# A nanobody against a RelE/ParE family toxin, one variant at a time

The starting design is a nanobody that lays its CDR3 across a helical face of a type II toxin-antitoxin system RelE/ParE family toxin from Selenomonas, with CDR1 alongside. All structures here are computed rather than measured, as is every verdict on whether binding strengthens, weakens or holds.

Target sequence: MRYRLIVPAYVEAQIDACIAYIVQTLHNPDAARSVLDELVETYERLSCLPEAAPLCRDAYLRAKNYRIITLPHHHYLLIYRMEERIVYVVGFFHMRENYRDKL

Starting nanobody: EVQLLESGGGLVQAGDSLRLSCAASGRTFNRNFMGWFRQAPGKEREFVAAISSIEGKTYYADSVKGRFTISRDNAKNTVYLQMNSLKPEDTAIYYCAALPIAGASLIQQPELYRYWGQGTQVTVSS

A model of the two together, with the target as the first chain:
């Protein structure tokens, strides 16, 4: 049973900025491709079994029922929430970012 | 997973027209692009054209602008490249490709496209 995945334009912009930085500033298109591949795989997992990932440990984010899923081999994560059969992605961040303050 | 199948390549004379087709199957995402790249022998793949899945916005390399038109048939999940006023310099293998997540600023980077067709040869004789 599949969930509908919603990725808002501002989250897509976060991803685009990250990928553009890796390609254009760090000159590492192989790493950028790998991040995109893992995002595709992560989006598929969220569409199939979004309840498998834990709620955020931060009390503020947990109170909003925000969940966190990390990319397997890169230091990036998605924050998302669920409503019925819909998954709403609320942010894409590097693990070292203070993403709590940005949500 | 997305599978891409090109058709429509061939041998034509300079000034002729040719239409390439790319049928896509499989899962798509909210924001994706489908596009065409080409590769002449001994050269790197170069961007030709792309179309966005949502807005239908089109993008072209300068070398083909005004001569080539990319379009999409959503009912058939197929992208077309109409190539008019063909020149010998257009001779190449043409590849269909899909970029499922990234935005317009990245559409010309072949390294970022996850899904590729097998390619179709276009040869333009003078």

Residues are numbered sequentially along each chain, without an antibody scheme. In CDR3, Pro100, Ile101, Leu106 and Leu112 cover a hydrophobic surface that includes the toxin's Ile15, Ile19, Val23, Leu36 and Val40, and Phe29 of CDR1 rests on the toxin's Val40 and Tyr43. The nanobody's Arg27, Arg31 and Arg114 form salt bridges with the toxin's Glu44, Glu12 and Asp37, respectively. Each variant is made from, and compared with, the current lead, the best design so far.

## I101P

Proline at CDR3 position 101 comes out behind in the prediction and is dropped. Ile101 lies against the toxin's Ile15, Leu36, Leu39, Val40 and Tyr43, whereas the variant cannot be placed reliably. Proline probably fills this hydrophobic patch less well, and may also distort the loop.

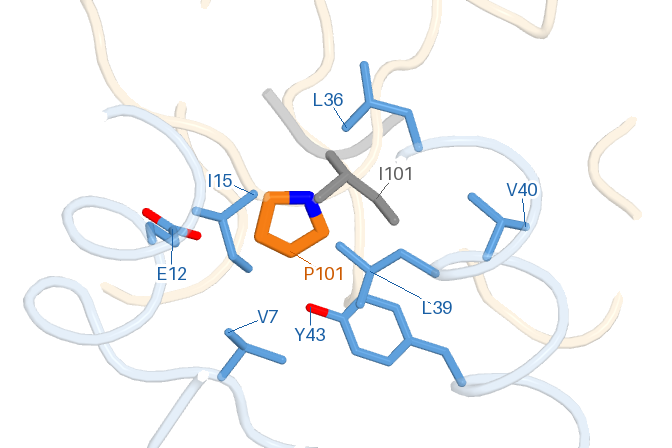
I101P near the toxin's Ile15, Leu36, Leu39, Val40 and Tyr43, with the old side chain gray, the new one orange and target residues blue. In every panel, a dashed line is a polar contact in that particular model; the description keeps to bonds found in a majority of the models.

## L112K

Replacing Leu112 with lysine is predicted to destabilize the complex severely, so leucine stays. It sits among the toxin's Val23, Ala32 and Leu36, and with lysine no convincing binding mode emerges. The likely cost is bringing a charge into nonpolar surroundings.

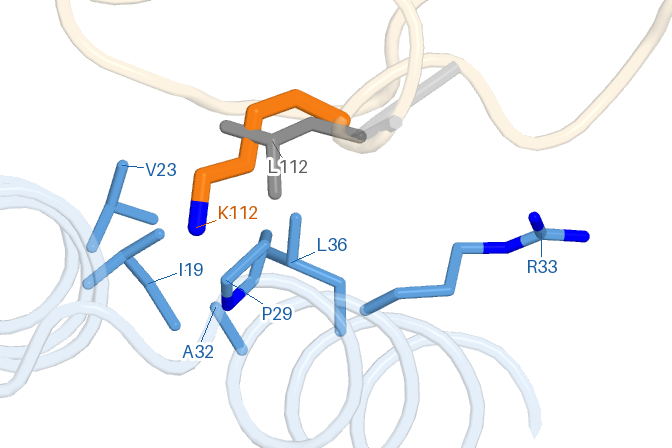
L112K laid onto the earlier design's pose, beside the toxin's Val23, Ala32 and Leu36.

## N30S/A102P

The predicted effect of this pair is neutral, and the starting design remains the current lead. Neither residue at CDR1 position 30 holds a lasting contact. In CDR3, Ala102 grazes the toxin's Asp16 and Leu36, while proline leans on Glu12. The backbone of the nanobody's Ala104 gains a hydrogen bond to the toxin's Asp16, but Phe29 leaves the toxin's Tyr43, so gains and losses may cancel.

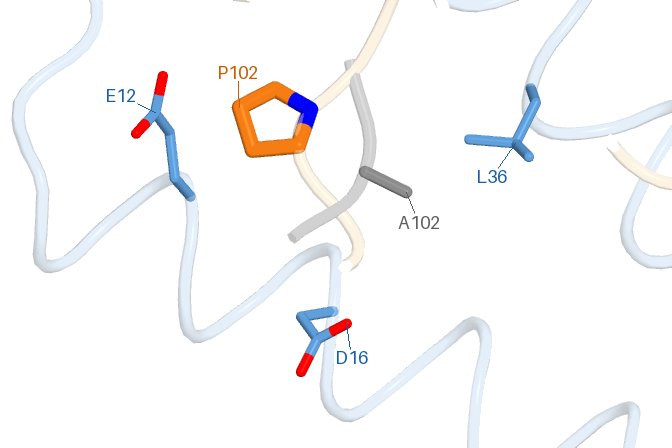
A102P with the toxin's Glu12, Asp16 and Leu36.

## L106D

Aspartate at CDR3 position 106 has a negative predicted effect and is not kept. Leu106 covers the toxin's Ile19 and Ala20, and the variant's placement is uncertain. A carboxylate would presumably shed water here without finding a polar partner.

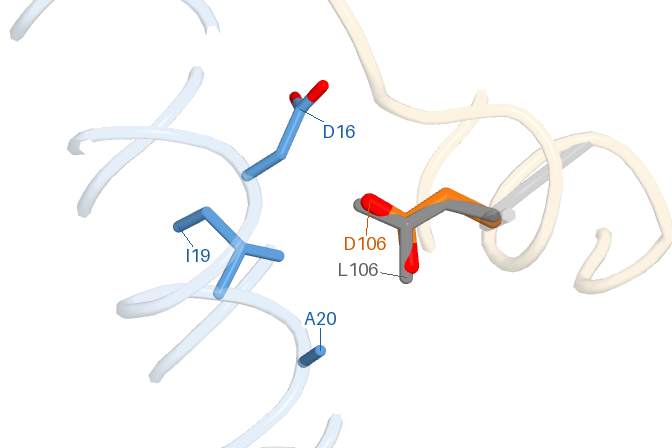
L106D superimposed on the earlier design's pose, with the toxin's Asp16, Ile19 and Ala20.

## G103L

Leucine in place of Gly103 is predicted to stabilize the complex, and this variant becomes the current lead. Glycine offers only a backbone hydrogen bond to the toxin's Asp16, whereas leucine nestles against Ile15, Asp16, Ile19 and Leu36, probably filling vacant, largely hydrophobic space. The surrounding loop adjusts: the backbones of Ala104 and Ser105 now bond to the toxin's Asp16, Leu106 reaches its Gln24, and Ile101 gives up its Ile15.

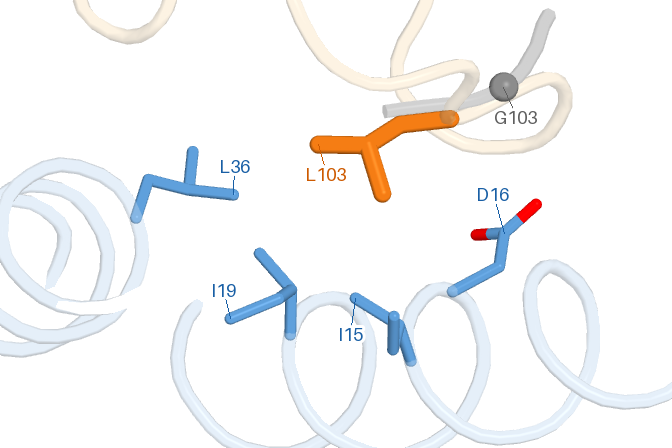
G103L among the toxin's Ile15, Asp16, Ile19 and Leu36.

## Y113D

With aspartate replacing Tyr113 in CDR3, the variant comes out far behind in the prediction and is discarded. The tyrosine only brushes the toxin's Arg33, yet the variant has no dependable pose. That contact does not explain so large a loss; perhaps the ring supports the shape of CDR3.

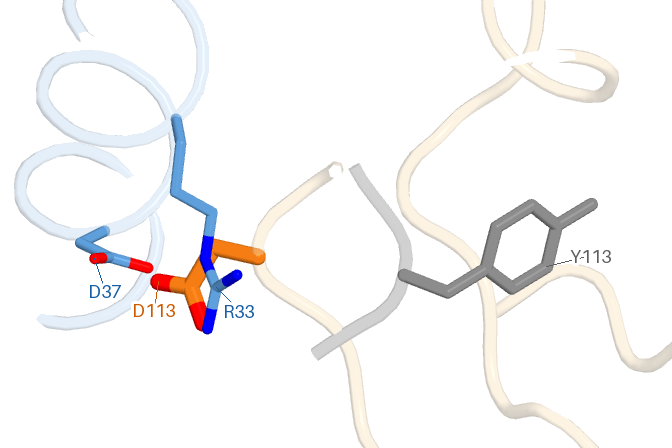
Y113D laid onto the earlier design's pose, near the toxin's Arg33 and Asp37.

## A102N/S105Y

Together these CDR3 replacements are predicted to destabilize the complex, and neither is retained. Asn102 presses on the toxin's Glu12, which alanine hardly reaches. Tyr105 rests against the toxin's Asp16 but lacks serine's backbone and side-chain hydrogen bonds to it, and Leu106 loses the toxin's Gln24. The missing hydrogen bonds are a plausible cause, though neither replacement is tested alone.

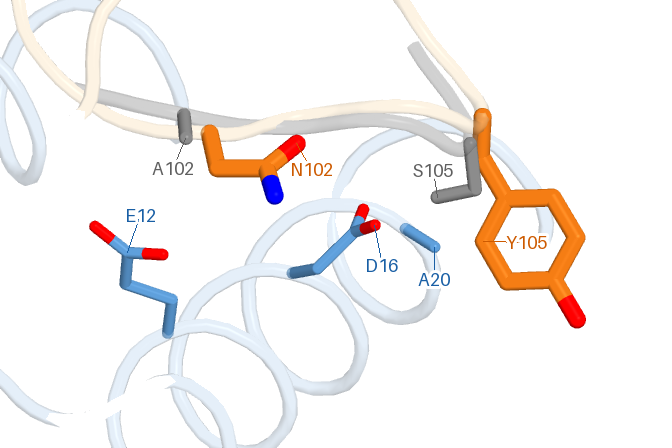
S105Y and A102N with the toxin's Glu12, Asp16 and Ala20.

## R31N

Asparagine at CDR1 position 31 comes out ahead in the prediction and is carried forward. Arginine's salt bridge to the toxin's Glu12 gives way to a glancing contact, while the nanobody's Arg27 settles against the toxin's Arg2. These contacts do not account for the gain, but the salt bridge appears dispensable.

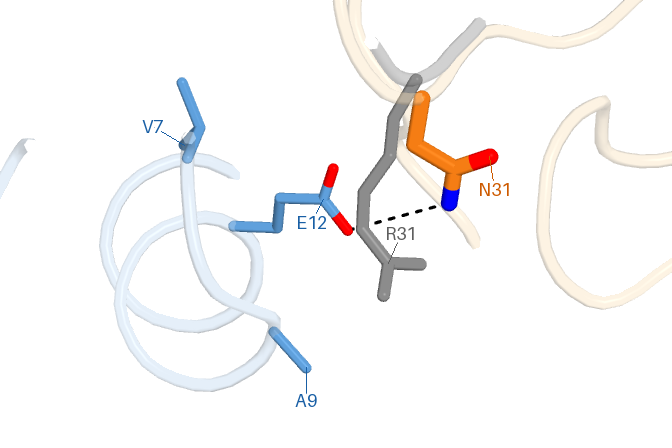
R31N beside the toxin's Val7, Ala9 and Glu12.

## N31R/P100L/I101M

The predicted effect of these three replacements is negative, so the current lead stands. The restored Arg31 turns from the toxin's Glu12 to Val7 and the backbone of Leu5. Leu100 meets the toxin's Val40 as proline does, and Met101 keeps isoleucine's partners while adding the toxin's Leu36. In CDR1, however, Arg27 and Phe29 part from the toxin's Arg2 and Glu44, respectively. That shift may matter, but no single replacement can be blamed.

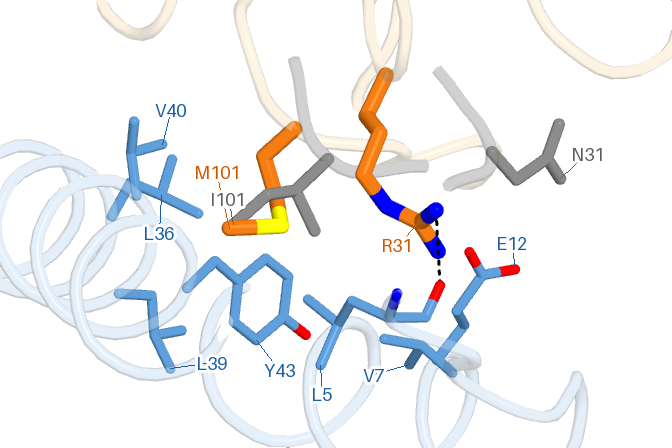
I101M and N31R with the toxin's Leu5, Val7, Leu36, Leu39, Val40 and Tyr43.

## N30V/A102Y/L106Q

This combination comes out level in the prediction and is not adopted. Val30 trades asparagine's hydrogen bond to the toxin's Val7 backbone for packing against Leu5, Val7 and Tyr43, and Tyr102 lies on the toxin's Glu12. Gln106 keeps the toxin's Val23 but releases Ile19, Ala20 and Gln24. Elsewhere in the nanobody, Phe29 exchanges the toxin's Tyr43 for Ser47, Arg27 loses its salt bridge, and Leu112 leaves the toxin's Val23. The new packing may offset these losses.

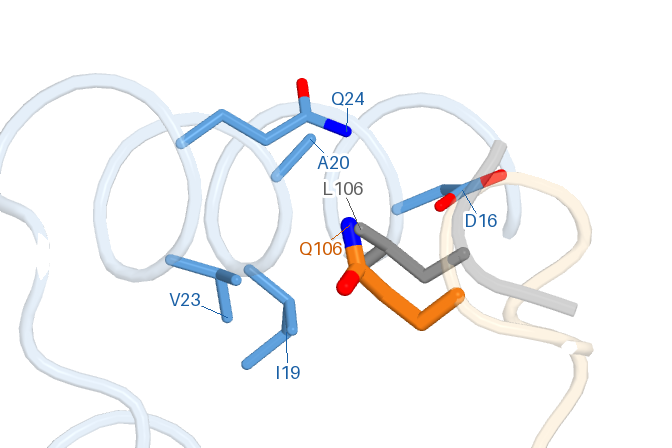
L106Q with the toxin's Ile19, Ala20, Val23 and Gln24.

## F29L

Leucine at CDR1 position 29 leaves predicted binding about the same, and phenylalanine stays. The smaller side chain still meets the toxin's Tyr43 and Glu44 but no longer Val40, which suggests that an aromatic ring is optional here.

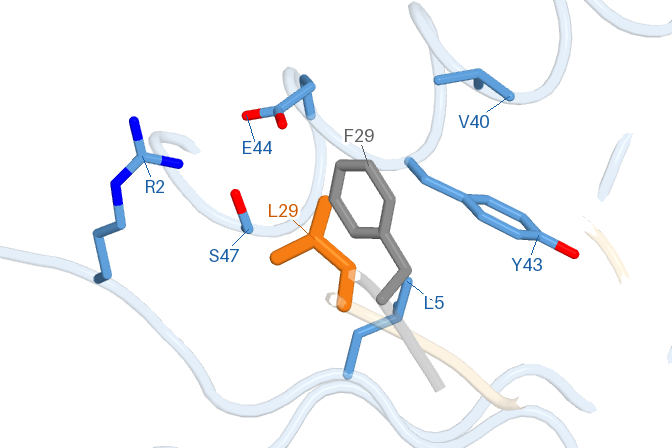
F29L near the toxin's Val40, Tyr43 and Glu44.

## A104R

Arginine in place of Ala104 is predicted neither to stabilize nor to destabilize the complex, and is set aside. Both residues hydrogen-bond to the toxin's Asp16 through the backbone, so the longer side chain seems to add nothing.

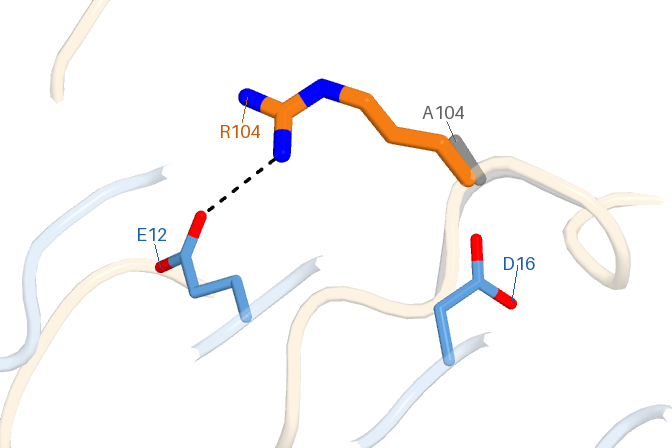
A104R beside the toxin's Glu12 and Asp16.

## L106F

Phenylalanine at position 106 roughly ties with the current lead in the prediction, so leucine remains. The ring covers the toxin's Ile19, Ala20 and Val23, missing only Gln24. This patch apparently accepts a larger hydrophobic group without rewarding it.

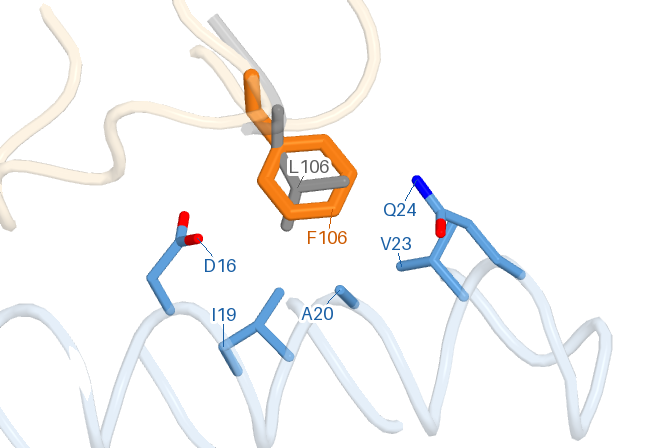
L106F with the toxin's Ile19, Ala20, Val23 and Gln24.

## N30S/A104P/P110L

The predicted effect is positive, and all three replacements enter the current lead. Ser30 only skims the toxin's Val7 and Glu12, giving up asparagine's hydrogen bond. Pro104 rests on the toxin's Asp16 in place of alanine's backbone bond, and position 110 has no stable contact either way. Ser105 gains a backbone hydrogen bond to the toxin's Gln24, and Gln109 reaches its Val23, while Leu112 slips off the toxin's Val23 and Leu36. Relocating a proline may favor a better CDR3 shape, but the credit cannot be apportioned.

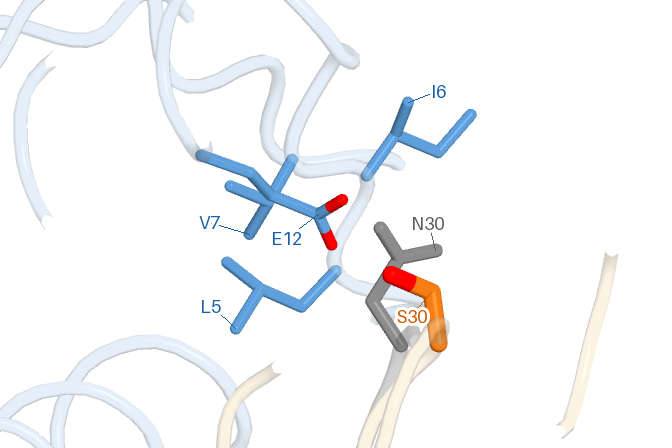
N30S near the toxin's Leu5, Ile6, Val7 and Glu12.

## A102P/Q109Y

This CDR3 pair comes out ahead in the prediction and is kept. Pro102 meets the toxin's Glu12, where alanine has no consistent contact, and Tyr109 succeeds glutamine on the toxin's Val23. Leu112 regains the toxin's Val23 and Leu36, and Phe29 its Val40. In return, Ile101, Ser105 and Arg114 lose contacts with the toxin's Leu36, Gln24 and Arg33, respectively. A stiffer loop and broader cover of Val23 could both help; A102P also appears in the earlier neutral pair, so its own contribution is unclear.

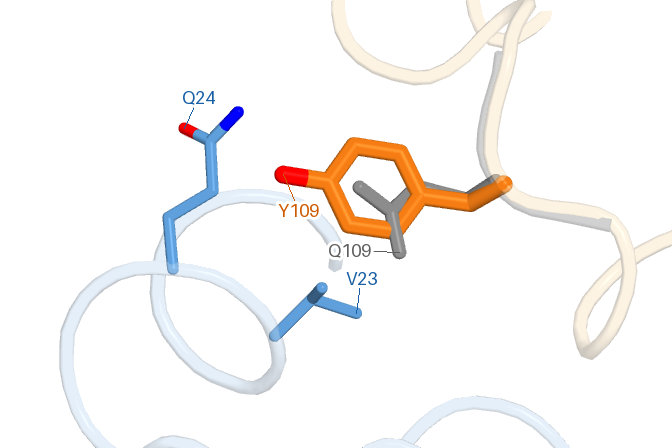
Q109Y beside the toxin's Val23 and Gln24.

## S52I/E55D/L112F

These replacements are predicted to destabilize the complex and are dropped. CDR2 positions 52 and 55 make no persistent contact before or after. Phe112 shares leucine's toxin partners, Val23, Ala32, Arg33 and Leu36, while Ile101 and Ser105 recover the toxin's Leu36 and Gln24. The contacts leave the loss unexplained, though crowding by the ring or a disturbed CDR2 is possible.

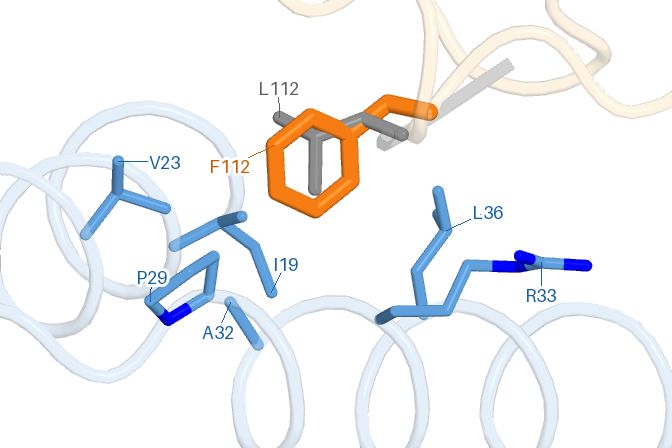
L112F among the toxin's Val23, Ala32, Arg33 and Leu36.

## The final design: N30S/R31N/A102P/G103L/A104P/Q109Y/P110L

The best design is the one completed by A102P/Q109Y. It comes out far ahead of the start in the prediction, with a confidently modelled interface.

Final nanobody: EVQLLESGGGLVQAGDSLRLSCAASGRTFSNNFMGWFRQAPGKEREFVAAISSIEGKTYYADSVKGRFTISRDNAKNTVYLQMNSLKPEDTAIYYCAALPIPLPSLIQYLELYRYWGQGTQVTVSS

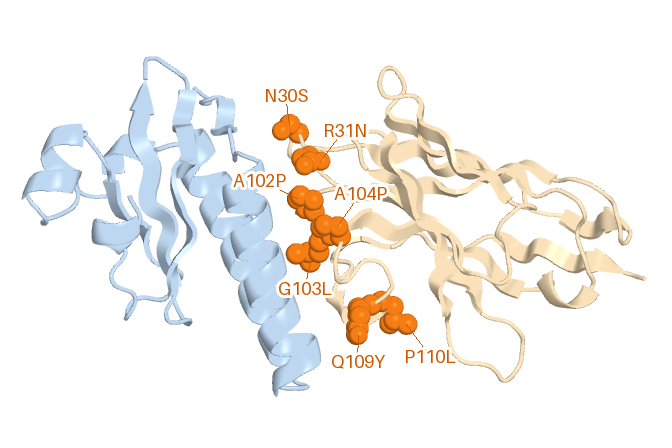
The whole final complex, with the toxin pale blue, the nanobody pale orange and side chains that differ from the start as orange spheres.

## What this target wants

The predictions favor a CDR3 that covers the toxin's helices with nonpolar side chains: Ile101 on the toxin's Leu39, Val40 and Tyr43, Leu103 on its Ile15, Ile19 and Leu36, leucine or phenylalanine at 106 on its Ile19 and Ala20, and Leu112 on its Val23, Ala32 and Leu36. Ser105 adds hydrogen bonds to the toxin's Asp16. Pro102, Pro104 and Tyr109 suit the loop, though the evidence comes only from combinations.

In CDR1, the predictions accept phenylalanine or leucine at 29 and prefer asparagine to arginine at 31. The salt bridges from the nanobody's Arg27 and Arg114 persist but are never tested directly. The predictions argue against proline at 101, charged replacements such as Asp106 or Lys112 on the hydrophobic face, and aspartate in place of Tyr113, however little that tyrosine touches the toxin.